The target is a BrnT family toxin from Gammaproteobacteria, and the binder is a 91-residue minibinder.

Target sequence: MIFTWDEDKNLSNIHKHNIDVDTASLVFYDPDALFTQDRIENGEERWQTIGIMVVLIAHTLNYDDSDNEVIRIMSARKADKKERRNYESETYK
Starting binder sequence: SKEEAADMLYKFLKLFVFAVQNDEQANELADLSTRPLKVLSESENPELAVVKTLYEEFIKELKANPGKSTAEDKAAIFERVVDRLAAEILQ

This is the structural model for those sequences.
Amino acid sequence: MIFTWDEDKNLSNIHKHNIDVDTASLVFYDPDALFTQDRIENGEERWQTIGIMVVLIAHTLNYDDSDNEVIRIMSARKADKKERRNYESETYK
Amino acid sequence: SKEEAADMLYKFLKLFVFAVQNDEQANELADLSTRPLKVLSESENPELAVVKTLYEEFIKELKANPGKSTAEDKAAIFERVVDRLAAEILQ
């Protein structure tokens, strides 16, 4: 699994949400992470993923030539109450 | 590497503080955060090996300080554990 991001977007995320996207990427190690495909835009899958510490990440999913998952992180923030309940209902059933 | 393990510890600290800071449900979030750490601590992924030690030491400190029950208390305990483990790894 390979993580990428635009550094200007990372700096904006720190300003807006008080978390850097590199730190937020730990969400992807959560075996109970909730992955929701949002849409396909210009042939690119867009996802929202909620994981450990109830952090929501907006990202893409692509594959490189070796079939490694390549995740481009666009933003990270706290999940809201509804999003948190969705994560908890799938994890704590 | 030692540097990567220490870096991971500090990333977990940032996440814990981020999750519980200035949140109406901060105590609930602090409790819910313990369970995902437990699950990660049981992982066979070598990148997560340091998380097992982090979880075990955090639980020991919580048990040693039962009157420290607020999210702020738990975050302070988590920080002390992270600082200690990072220093041990990097020495």
């Amino acid at each position: 699994m390979i993580f990428t991001w635009d550094e200007d977007k990372n700096l904006s995320n720190i300003h807006k949400h008080n978390i850097d996207v590199d730190t937020a990427s730990l969400v992807f190690y959560d075996p109970d992470a909730l992955f929701t495909q949002d849409r396909i835009e210009n042939g690119e899958e867009r996802w929202q993923t909620i994981g450990i510490m109830v952090v929501l990440i907006a990202h893409t999913l692509n594959y490189d030539d070796s079939d490694n998952e390549v995740i481009r992180i666009m933003s990270a923030r706290k999940a809201d109450k509804k999003e948190r309940r969705n994560y908890e209902s799938e994890t704590y059933k | 590497s030692k540097e990567e393990a220490a870096d991971m510890l500090y990333k977990f600290l940032k996440l814990f503080v981020f999750a519980v800071q200035n949140d109406e449900q901060a105590n609930e979030l602090a409790d819910l955060s313990t369970r995902p750490l437990k699950v990660l601590s049981e992982s066979e992924n070598p990148e997560l090996a340091v998380v097992k030690t982090l979880y075990e030491e955090f639980i020991k400190e919580l048990k040693a300080n039962p009157g420290k029950s607020t999210a702020e208390d738990k975050a302070a305990i988590f920080e002390r554990v992270v600082d200690r483990l990072a220093a041990e790894i990097l020495q």

Everything below, structures and outcomes alike, was computed; nothing was measured in an assay.

## Candidate 1: Lys11Asn, Phe18Leu, Leu29Met

Three binder residues changed. Lys11, in helix 1, formed a salt bridge with the target's Asp22 and packed against Thr23 and Leu26. Phe18, near the end of the same helix, lay against the target's Asn18, Ile19, Val55, Arg77 and Lys78, while its backbone hydrogen-bonded to Lys78. Leu29, in helix 2, packed on Arg84.

The candidate scored far below the starting design, which remained the working design. The model did not settle on a reliable placement of the binder, so there were no new contacts to interpret. Asn11 could no longer offer a positive charge to Asp22, which may have contributed, but the three substitutions cannot be separated.

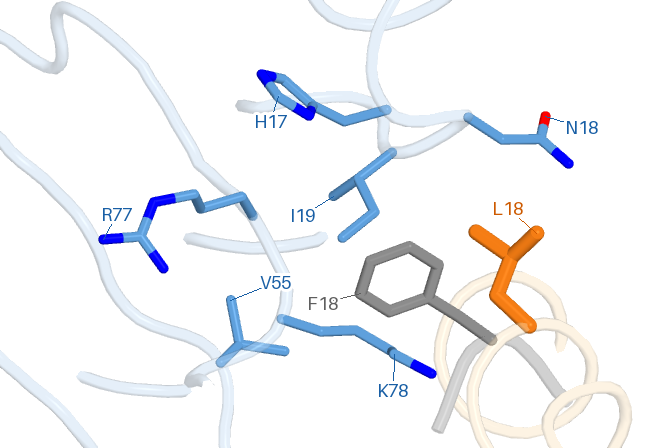
The Phe18Leu substitution near target residues His17, Asn18, Ile19, Val55, Arg77 and Lys78, with the old side chain in gray, the new one in orange and the target's residues in blue. Only one of the repeated predictions is pictured each time, with dashes for its possible hydrogen bonds; the discussion ignores those that don't recur across predictions.

## Candidate 2: Lys11Thr, Ser33Ile, Leu48Tyr

Lys11 was replaced again, this time by threonine. Ser33, in helix 2, had packed on the target's Met53, and Leu48, in the loop after that helix, on its Tyr29.

This version was expected to be a weaker binder than the working design, and it was set aside. Thr11 still touched Thr23 and Leu26, but the salt bridge with Asp22 was gone. Ile33 and Tyr48 kept their predecessors' partners, while neighboring Glu47 lost its hydrogen bond to Tyr29. The missing charge pair at position 11 is a plausible reason, though not an isolated one.

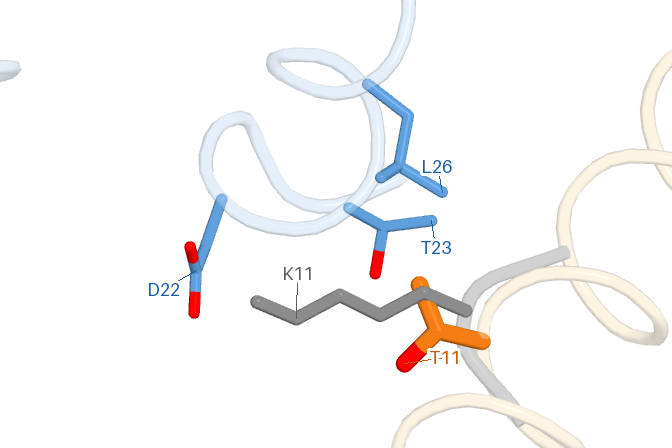
The Lys11Thr substitution beside target residues Asp22, Thr23 and Leu26.

## Candidate 3: Asp23Glu, Gln25Asp, Lys63Glu

Two of these positions lay in the loop between helices 1 and 2. Asp23 formed salt bridges with the target's Lys78 and Arg84, and Gln25 hydrogen-bonded to Arg84. Lys63, in helix 3, had no steady contact with the target.

The predicted effect was positive, and all three substitutions were carried forward into a new working design. Curiously, neither Glu23 nor Asp25 held a steady contact in this model; instead, the binder's Glu28 gained a salt bridge with Arg84. Two of the substitutions made the binder more acidic, which may suit the target's basic Lys78 and Arg84, but the contacts do not show which change mattered.

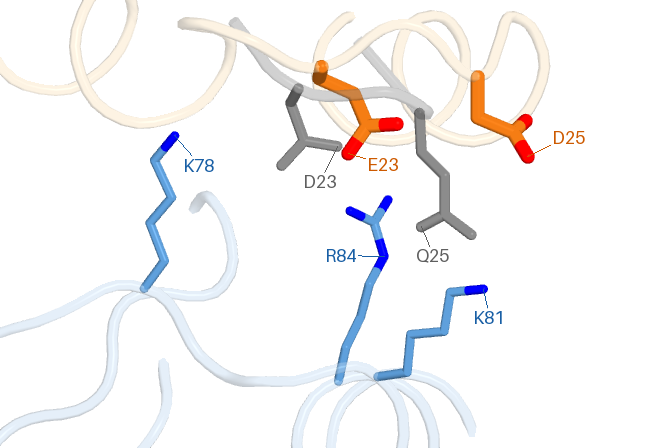
The Asp23Glu and Gln25Asp substitutions near target residues Lys78, Lys81 and Arg84.

## Candidate 4: Phe18Tyr, Asp31Glu

Phe18 still filled its place against Asn18, Ile19, Val55, Arg77 and Lys78. Asp31, in helix 2, sat close to the target's Glu88, a residue of the same charge.

Compared with the working design, the modelled interface deteriorated, so neither substitution was kept. Tyr18 retained every contact of the phenylalanine, and its side chain added a hydrogen bond to the backbone of Lys78. Glu31 only grazed Tyr92. The contacts at these two positions do not explain the poorer result.

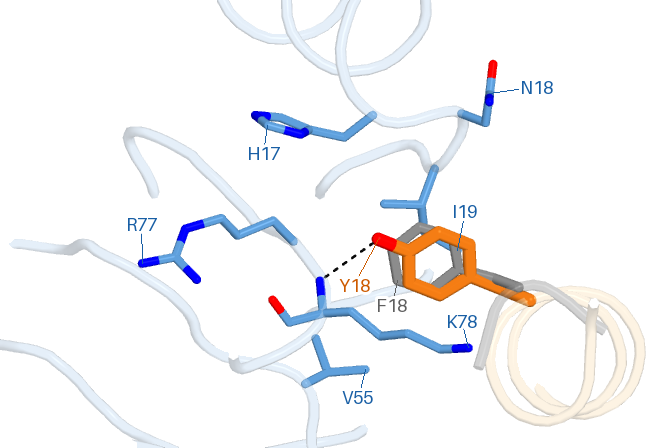
The Phe18Tyr substitution among target residues His17, Asn18, Ile19, Val55, Arg77 and Lys78.

## Candidate 5: Lys14Gln, Phe18Tyr, Val39Ser

Tyrosine returned at position 18 alongside two new changes. Lys14, in helix 1, formed a salt bridge with the target's Asp20 and packed on Ile19 and Thr23. Val39, in helix 2, packed on Asp30 and Pro31.

The candidate was predicted to impair binding, and the working design stayed as it was. Gln14 hydrogen-bonded to Thr23 but lost the charge pair with Asp20. Ser39 kept only Pro31, whereas Tyr18 gained side-chain hydrogen bonds to the backbones of His17 and Lys78. Loss of the salt bridge at position 14 is one likely cause among three entangled changes.

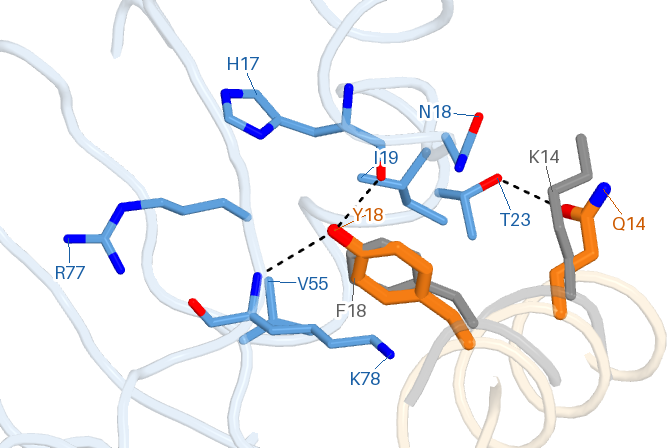
The Phe18Tyr and Lys14Gln substitutions with target residues His17, Asn18, Ile19, Thr23, Val55, Arg77 and Lys78.

## Candidate 6: Phe12Val, Asp31Gln, Lys38Trp

Phe12, in the middle of helix 1, packed on the target's Leu26, Ile52 and Met53. Asp31 still lay near Glu88, and Lys38, in helix 2, hydrogen-bonded to the backbone of Thr91.

Again the score fell below that of the working design, which was retained. Val12 made only slight contact with Leu26, Trp38 found no steady partner, and Gln31 merely brushed Tyr92. Valine is much smaller than phenylalanine and probably left part of the greasy surface uncovered, although the loss at position 38 may also have counted.

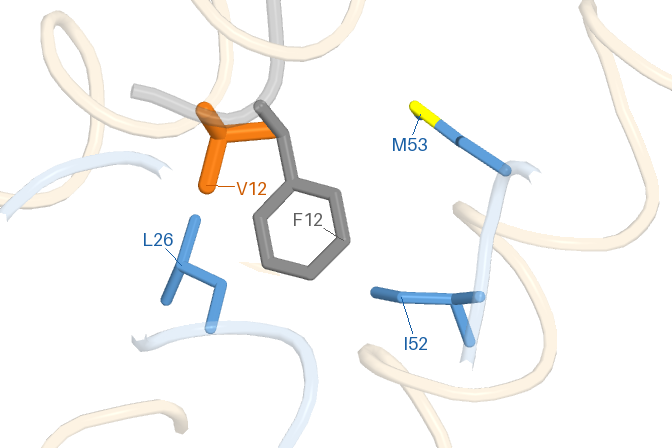
The Phe12Val substitution facing target residues Leu26, Ile52 and Met53.

## Candidate 7: Phe18Leu, Asp31Asn, Pro36Ala

Leucine was tried once more at position 18, now without the change at Lys11. Asp31 became its neutral counterpart, and Pro36, in helix 2, had packed on the target's Ile52.

The prediction was essentially level with the working design, and nothing was carried forward. Leu18 kept the backbone hydrogen bond to Lys78 but packed only on Ile19 and Lys78. Ala36 still met Ile52, and Asn31 had no steady contact. Elsewhere, Leu15 gained contacts with Ile19 and Thr23 while Glu28 lost Arg84, so gains and losses may have offset one another.

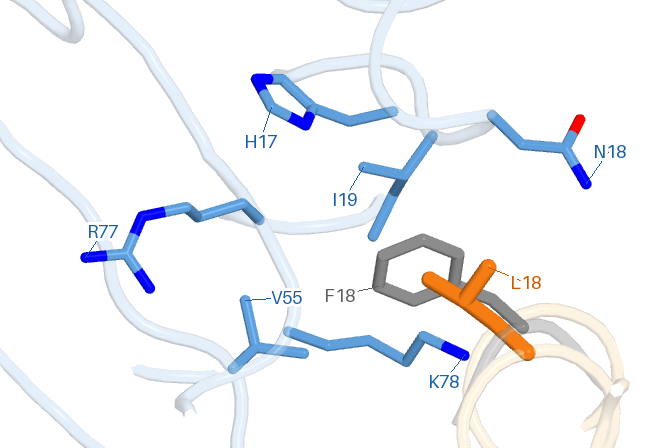
The Phe18Leu substitution near target residues His17, Asn18, Ile19, Val55, Arg77 and Lys78.

## Candidate 8: Glu4Arg, Pro36Gln, Lys52Arg

Only one of these positions touched the target: Pro36, packed on Ile52. Glu4, in helix 1, and Lys52, in helix 3, had no steady contact.

The modelled interface improved, and the three substitutions together became part of the working design. Gln36 still packed on Ile52 and added hydrogen bonds to the backbone of Met53 and to Tyr87. Arg4 and Arg52 remained without steady contacts. A polar side chain able to reach these partners is the likeliest source of the gain, though the two arginines were never tested apart from it.

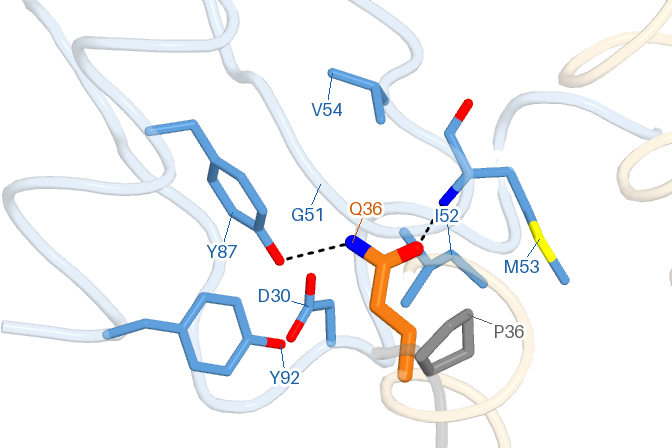
The Pro36Gln substitution among target residues Asp30, Gly51, Ile52, Met53, Val54, Tyr87 and Tyr92.

## Candidate 9: Glu23Ser, Leu32Trp

In the updated working design, Glu23 formed a salt bridge with the target's Lys78. Leu32, in helix 2, packed on Tyr92.

The pair was expected to make a weaker binder, and both changes were dropped. Trp32 spread over Val54, Tyr87, Glu88 and Tyr92, a wider contact than leucine had made, while Ser23 scarcely met Lys78. Broader packing evidently did not compensate; losing a negative charge beside a lysine is a reasonable explanation, if an unproven one.

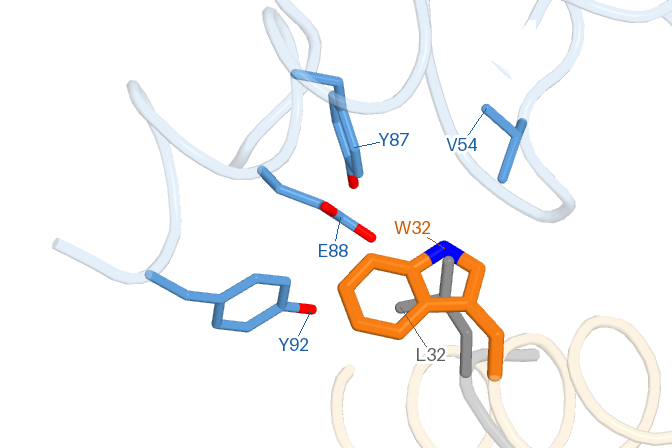
The Leu32Trp substitution near target residues Val54, Tyr87, Glu88 and Tyr92.

## Candidate 10: Leu15Ile, Ser33Gln

Leu15, in helix 1, packed on the target's Thr23, Leu26 and Met53. Ser33 also packed on Met53, from helix 2.

There was no meaningful difference in the prediction, so the working design was left unchanged. Ile15 kept Thr23 and Leu26 but not Met53, and Gln33 had only faint contact with Ile52 and Val54. Phe16 and Ala19 also moved off Met53. Why losing these contacts cost so little is not clear from the model.

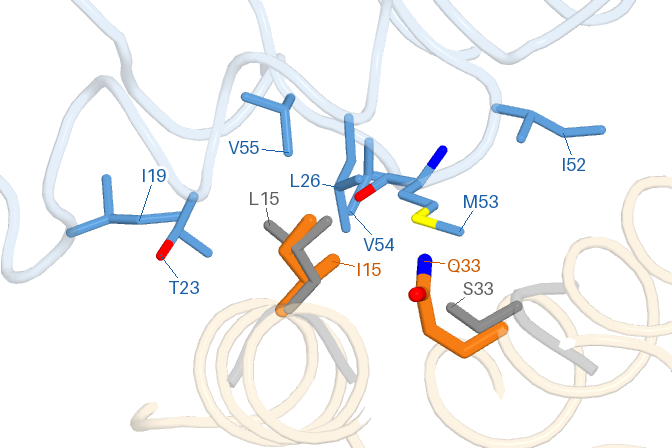
The Leu15Ile and Ser33Gln substitutions with target residues Ile19, Thr23, Leu26, Ile52, Met53, Val54 and Val55.

## Candidate 11: Phe12Leu, Ala19Phe, Leu40Val

Phe12 now packed on Leu26 and Ile52. Ala19, at the end of helix 1, touched Met53, and Leu40, in helix 2, touched Ile52.

The predicted effect was negative, and the working design was kept. Leu12 retained only Leu26, Phe19 shifted to Lys78, and Val40 packed on Asp30 and Ile52. Next door, Phe18 lost its contacts with Ile19, Val55 and Arg77. The bulk of Phe19 may have disturbed that neighbor, although the other two substitutions could have contributed.

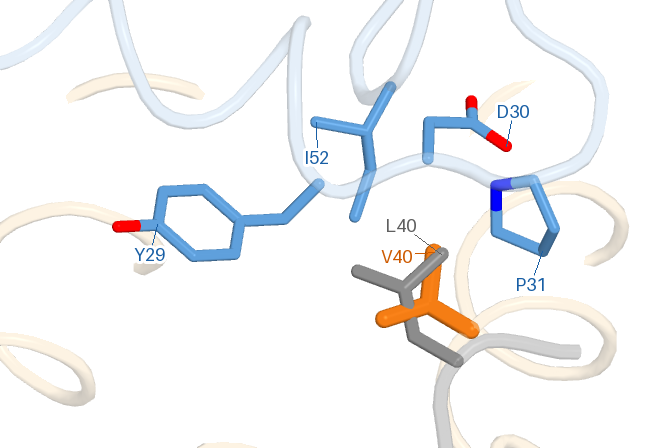
The Leu40Val substitution near target residues Tyr29, Asp30, Pro31 and Ile52.

## Candidate 12: Phe12Trp, Ala19Lys

The same two helix 1 positions changed again: Phe12, against Leu26 and Ile52, and Ala19, against Met53.

This candidate scored far below the working design and was not adopted. Trp12 packed on the same two residues as before. Lys19 touched Met53 and Val54 and hydrogen-bonded to the backbone of Met53. On contacts alone, so large a drop is unexplained; both new side chains were bigger, and crowding is one possibility.

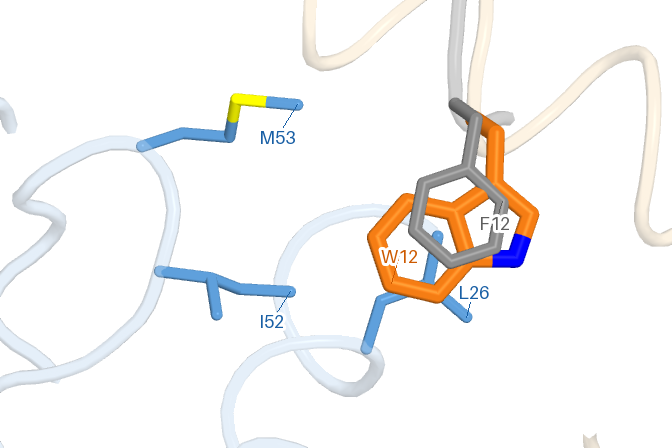
The Phe12Trp substitution facing target residues Leu26, Ile52 and Met53.

## Candidate 13: Phe12Ile, Phe18Tyr, Glu47Arg

Phe12 and Phe18 had the partners already described. Glu47, in the loop after helix 2, hydrogen-bonded to the target's Tyr29 and packed against it.

The result was about even with the working design, which stayed in place. Ile12 made weak contact with Leu26 and Met53, and Arg47 hardly met Tyr29. Tyr18 kept the phenylalanine's contacts and added side-chain hydrogen bonds to the backbones of His17 and Lys78. Those bonds may have offset losses elsewhere, but the combination cannot show it.

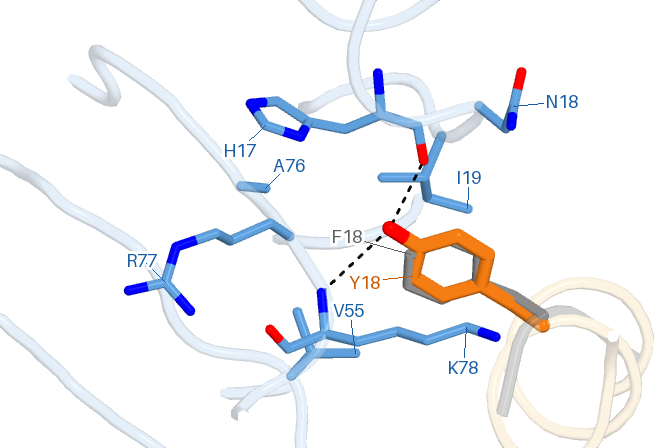
The Phe18Tyr substitution among target residues His17, Asn18, Ile19, Val55, Ala76, Arg77 and Lys78.

## Candidate 14: Gln21Glu, Asn22Asp

These neighbors sat in the loop after helix 1. Gln21 hydrogen-bonded to Lys78 through its backbone, and Asn22 had no steady contact with the target.

The candidate was predicted to improve binding over the working design, and both substitutions were carried forward. Glu21 kept the backbone hydrogen bond, and Asp22 still had no steady partner. With so little change in contacts, the likeliest reason is general: two added negative charges near the target's basic Lys78. Which of them mattered more is unknown.

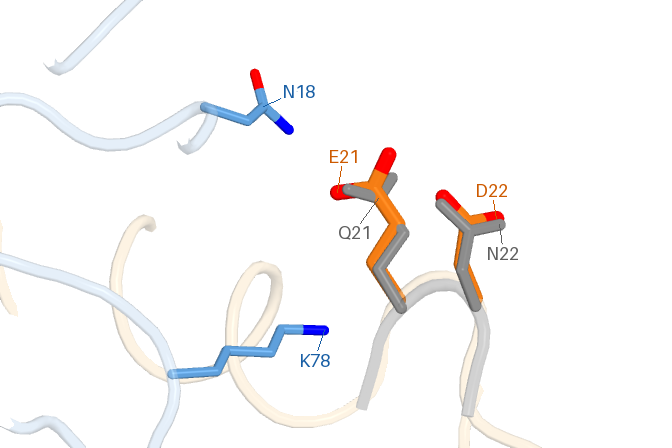
The Gln21Glu and Asn22Asp substitutions near target residues Asn18 and Lys78.

## Candidate 15: Phe12Tyr, Lys14Gln

Phe12 packed on Leu26 and Ile52. Lys14 held its salt bridge with Asp20 and packed on Ile19 and Thr23.

The modelled interface deteriorated sharply, and the working design was retained. Tyr12 touched the same two residues as phenylalanine. Gln14 hydrogen-bonded to Asp20 and Thr23, but a neutral side chain could not replace the salt bridge. That loss may explain part of the drop; the effect of the tyrosine cannot be separated from it.

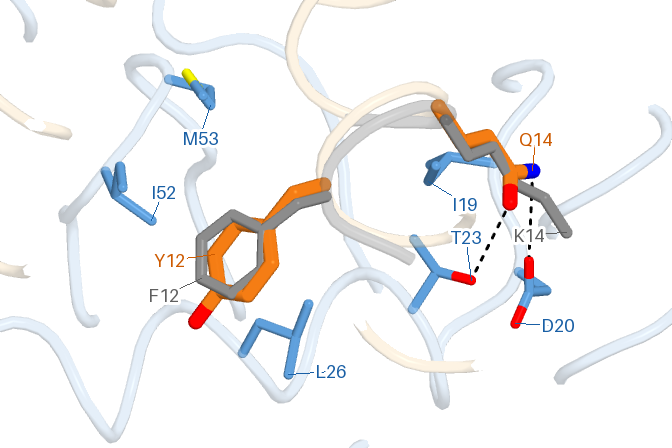
The Lys14Gln and Phe12Tyr substitutions with target residues Ile19, Asp20, Thr23, Leu26, Ile52 and Met53.

## Candidate 16: Phe16Tyr, Leu40Tyr, Glu47Leu

Phe16, in helix 1, had only marginal contact with Met53. Leu40 packed on Ile52, and Glu47 both hydrogen-bonded to Tyr29 and packed on it.

Measured against the working design, this was expected to be a much weaker binder, and it was rejected. Tyr16 packed on Met53. Tyr40 touched Tyr29, Asp30 and Ile52, with side-chain hydrogen bonds to the backbones of Leu26 and Asp30. Leu47 kept the packing on Tyr29 but not the hydrogen bond. The added contacts do not explain the decline; the larger side chain at position 40 may have fitted poorly.

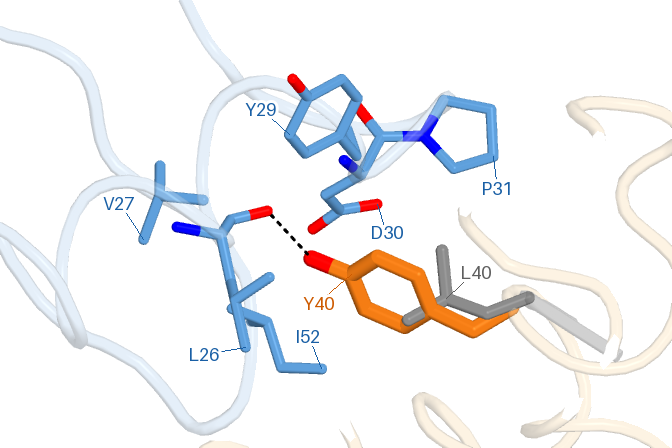
The Leu40Tyr substitution near target residues Leu26, Val27, Tyr29, Asp30, Pro31 and Ile52.

## The final design and its lessons

The best design was the one reached with Candidate 14, combining the substitutions of Candidates 3, 8 and 14. It was predicted to be a far stronger binder than the starting design.

Final binder sequence: SKERAADMLYKFLKLFVFAVEDEEDANELADLSTRQLKVLSESENPELAVVRTLYEEFIKELEANPGKSTAEDKAAIFERVVDRLAAEILQ

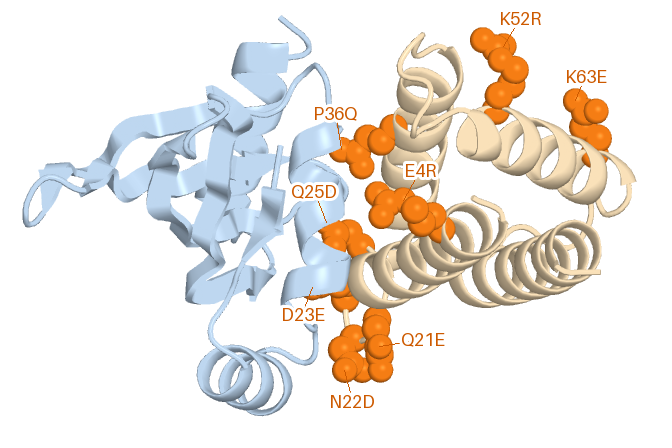
The whole final complex, with the target in pale blue, the binder in pale orange and the side chains that differ from the start shown as orange spheres.

For this target, the predictions favored a binder whose first helix combined greasy and positively charged side chains. Phe12 covered Leu26 and Ile52, and none of the five replacements tried there improved the prediction. Phe18 covered the surface around Ile19, Val55 and Lys78; leucine and tyrosine never did better, even when tyrosine added hydrogen bonds. Lysines at 11 and 14 suited the acidic Asp22 and Asp20, and every candidate that neutralized either one scored lower, always alongside other changes.

The loop after helix 1 favored acidic residues at 21, 22, 23 and 25, facing the basic Lys78 and Arg84. In helix 2, glutamine at 36 looked useful for its hydrogen bonds, while Leu40 outperformed both valine and tyrosine in mixed candidates.

The predictions advised against removing charges that pair with the target, and against large side chains at position 19, where alanine was small and both bigger replacements came in losing combinations. They also warned against judging by contact alone: Trp32 and Tyr40 touched more of the target, yet their candidates scored lower. Since most substitutions were tested in groups, these remain preferences to test one at a time.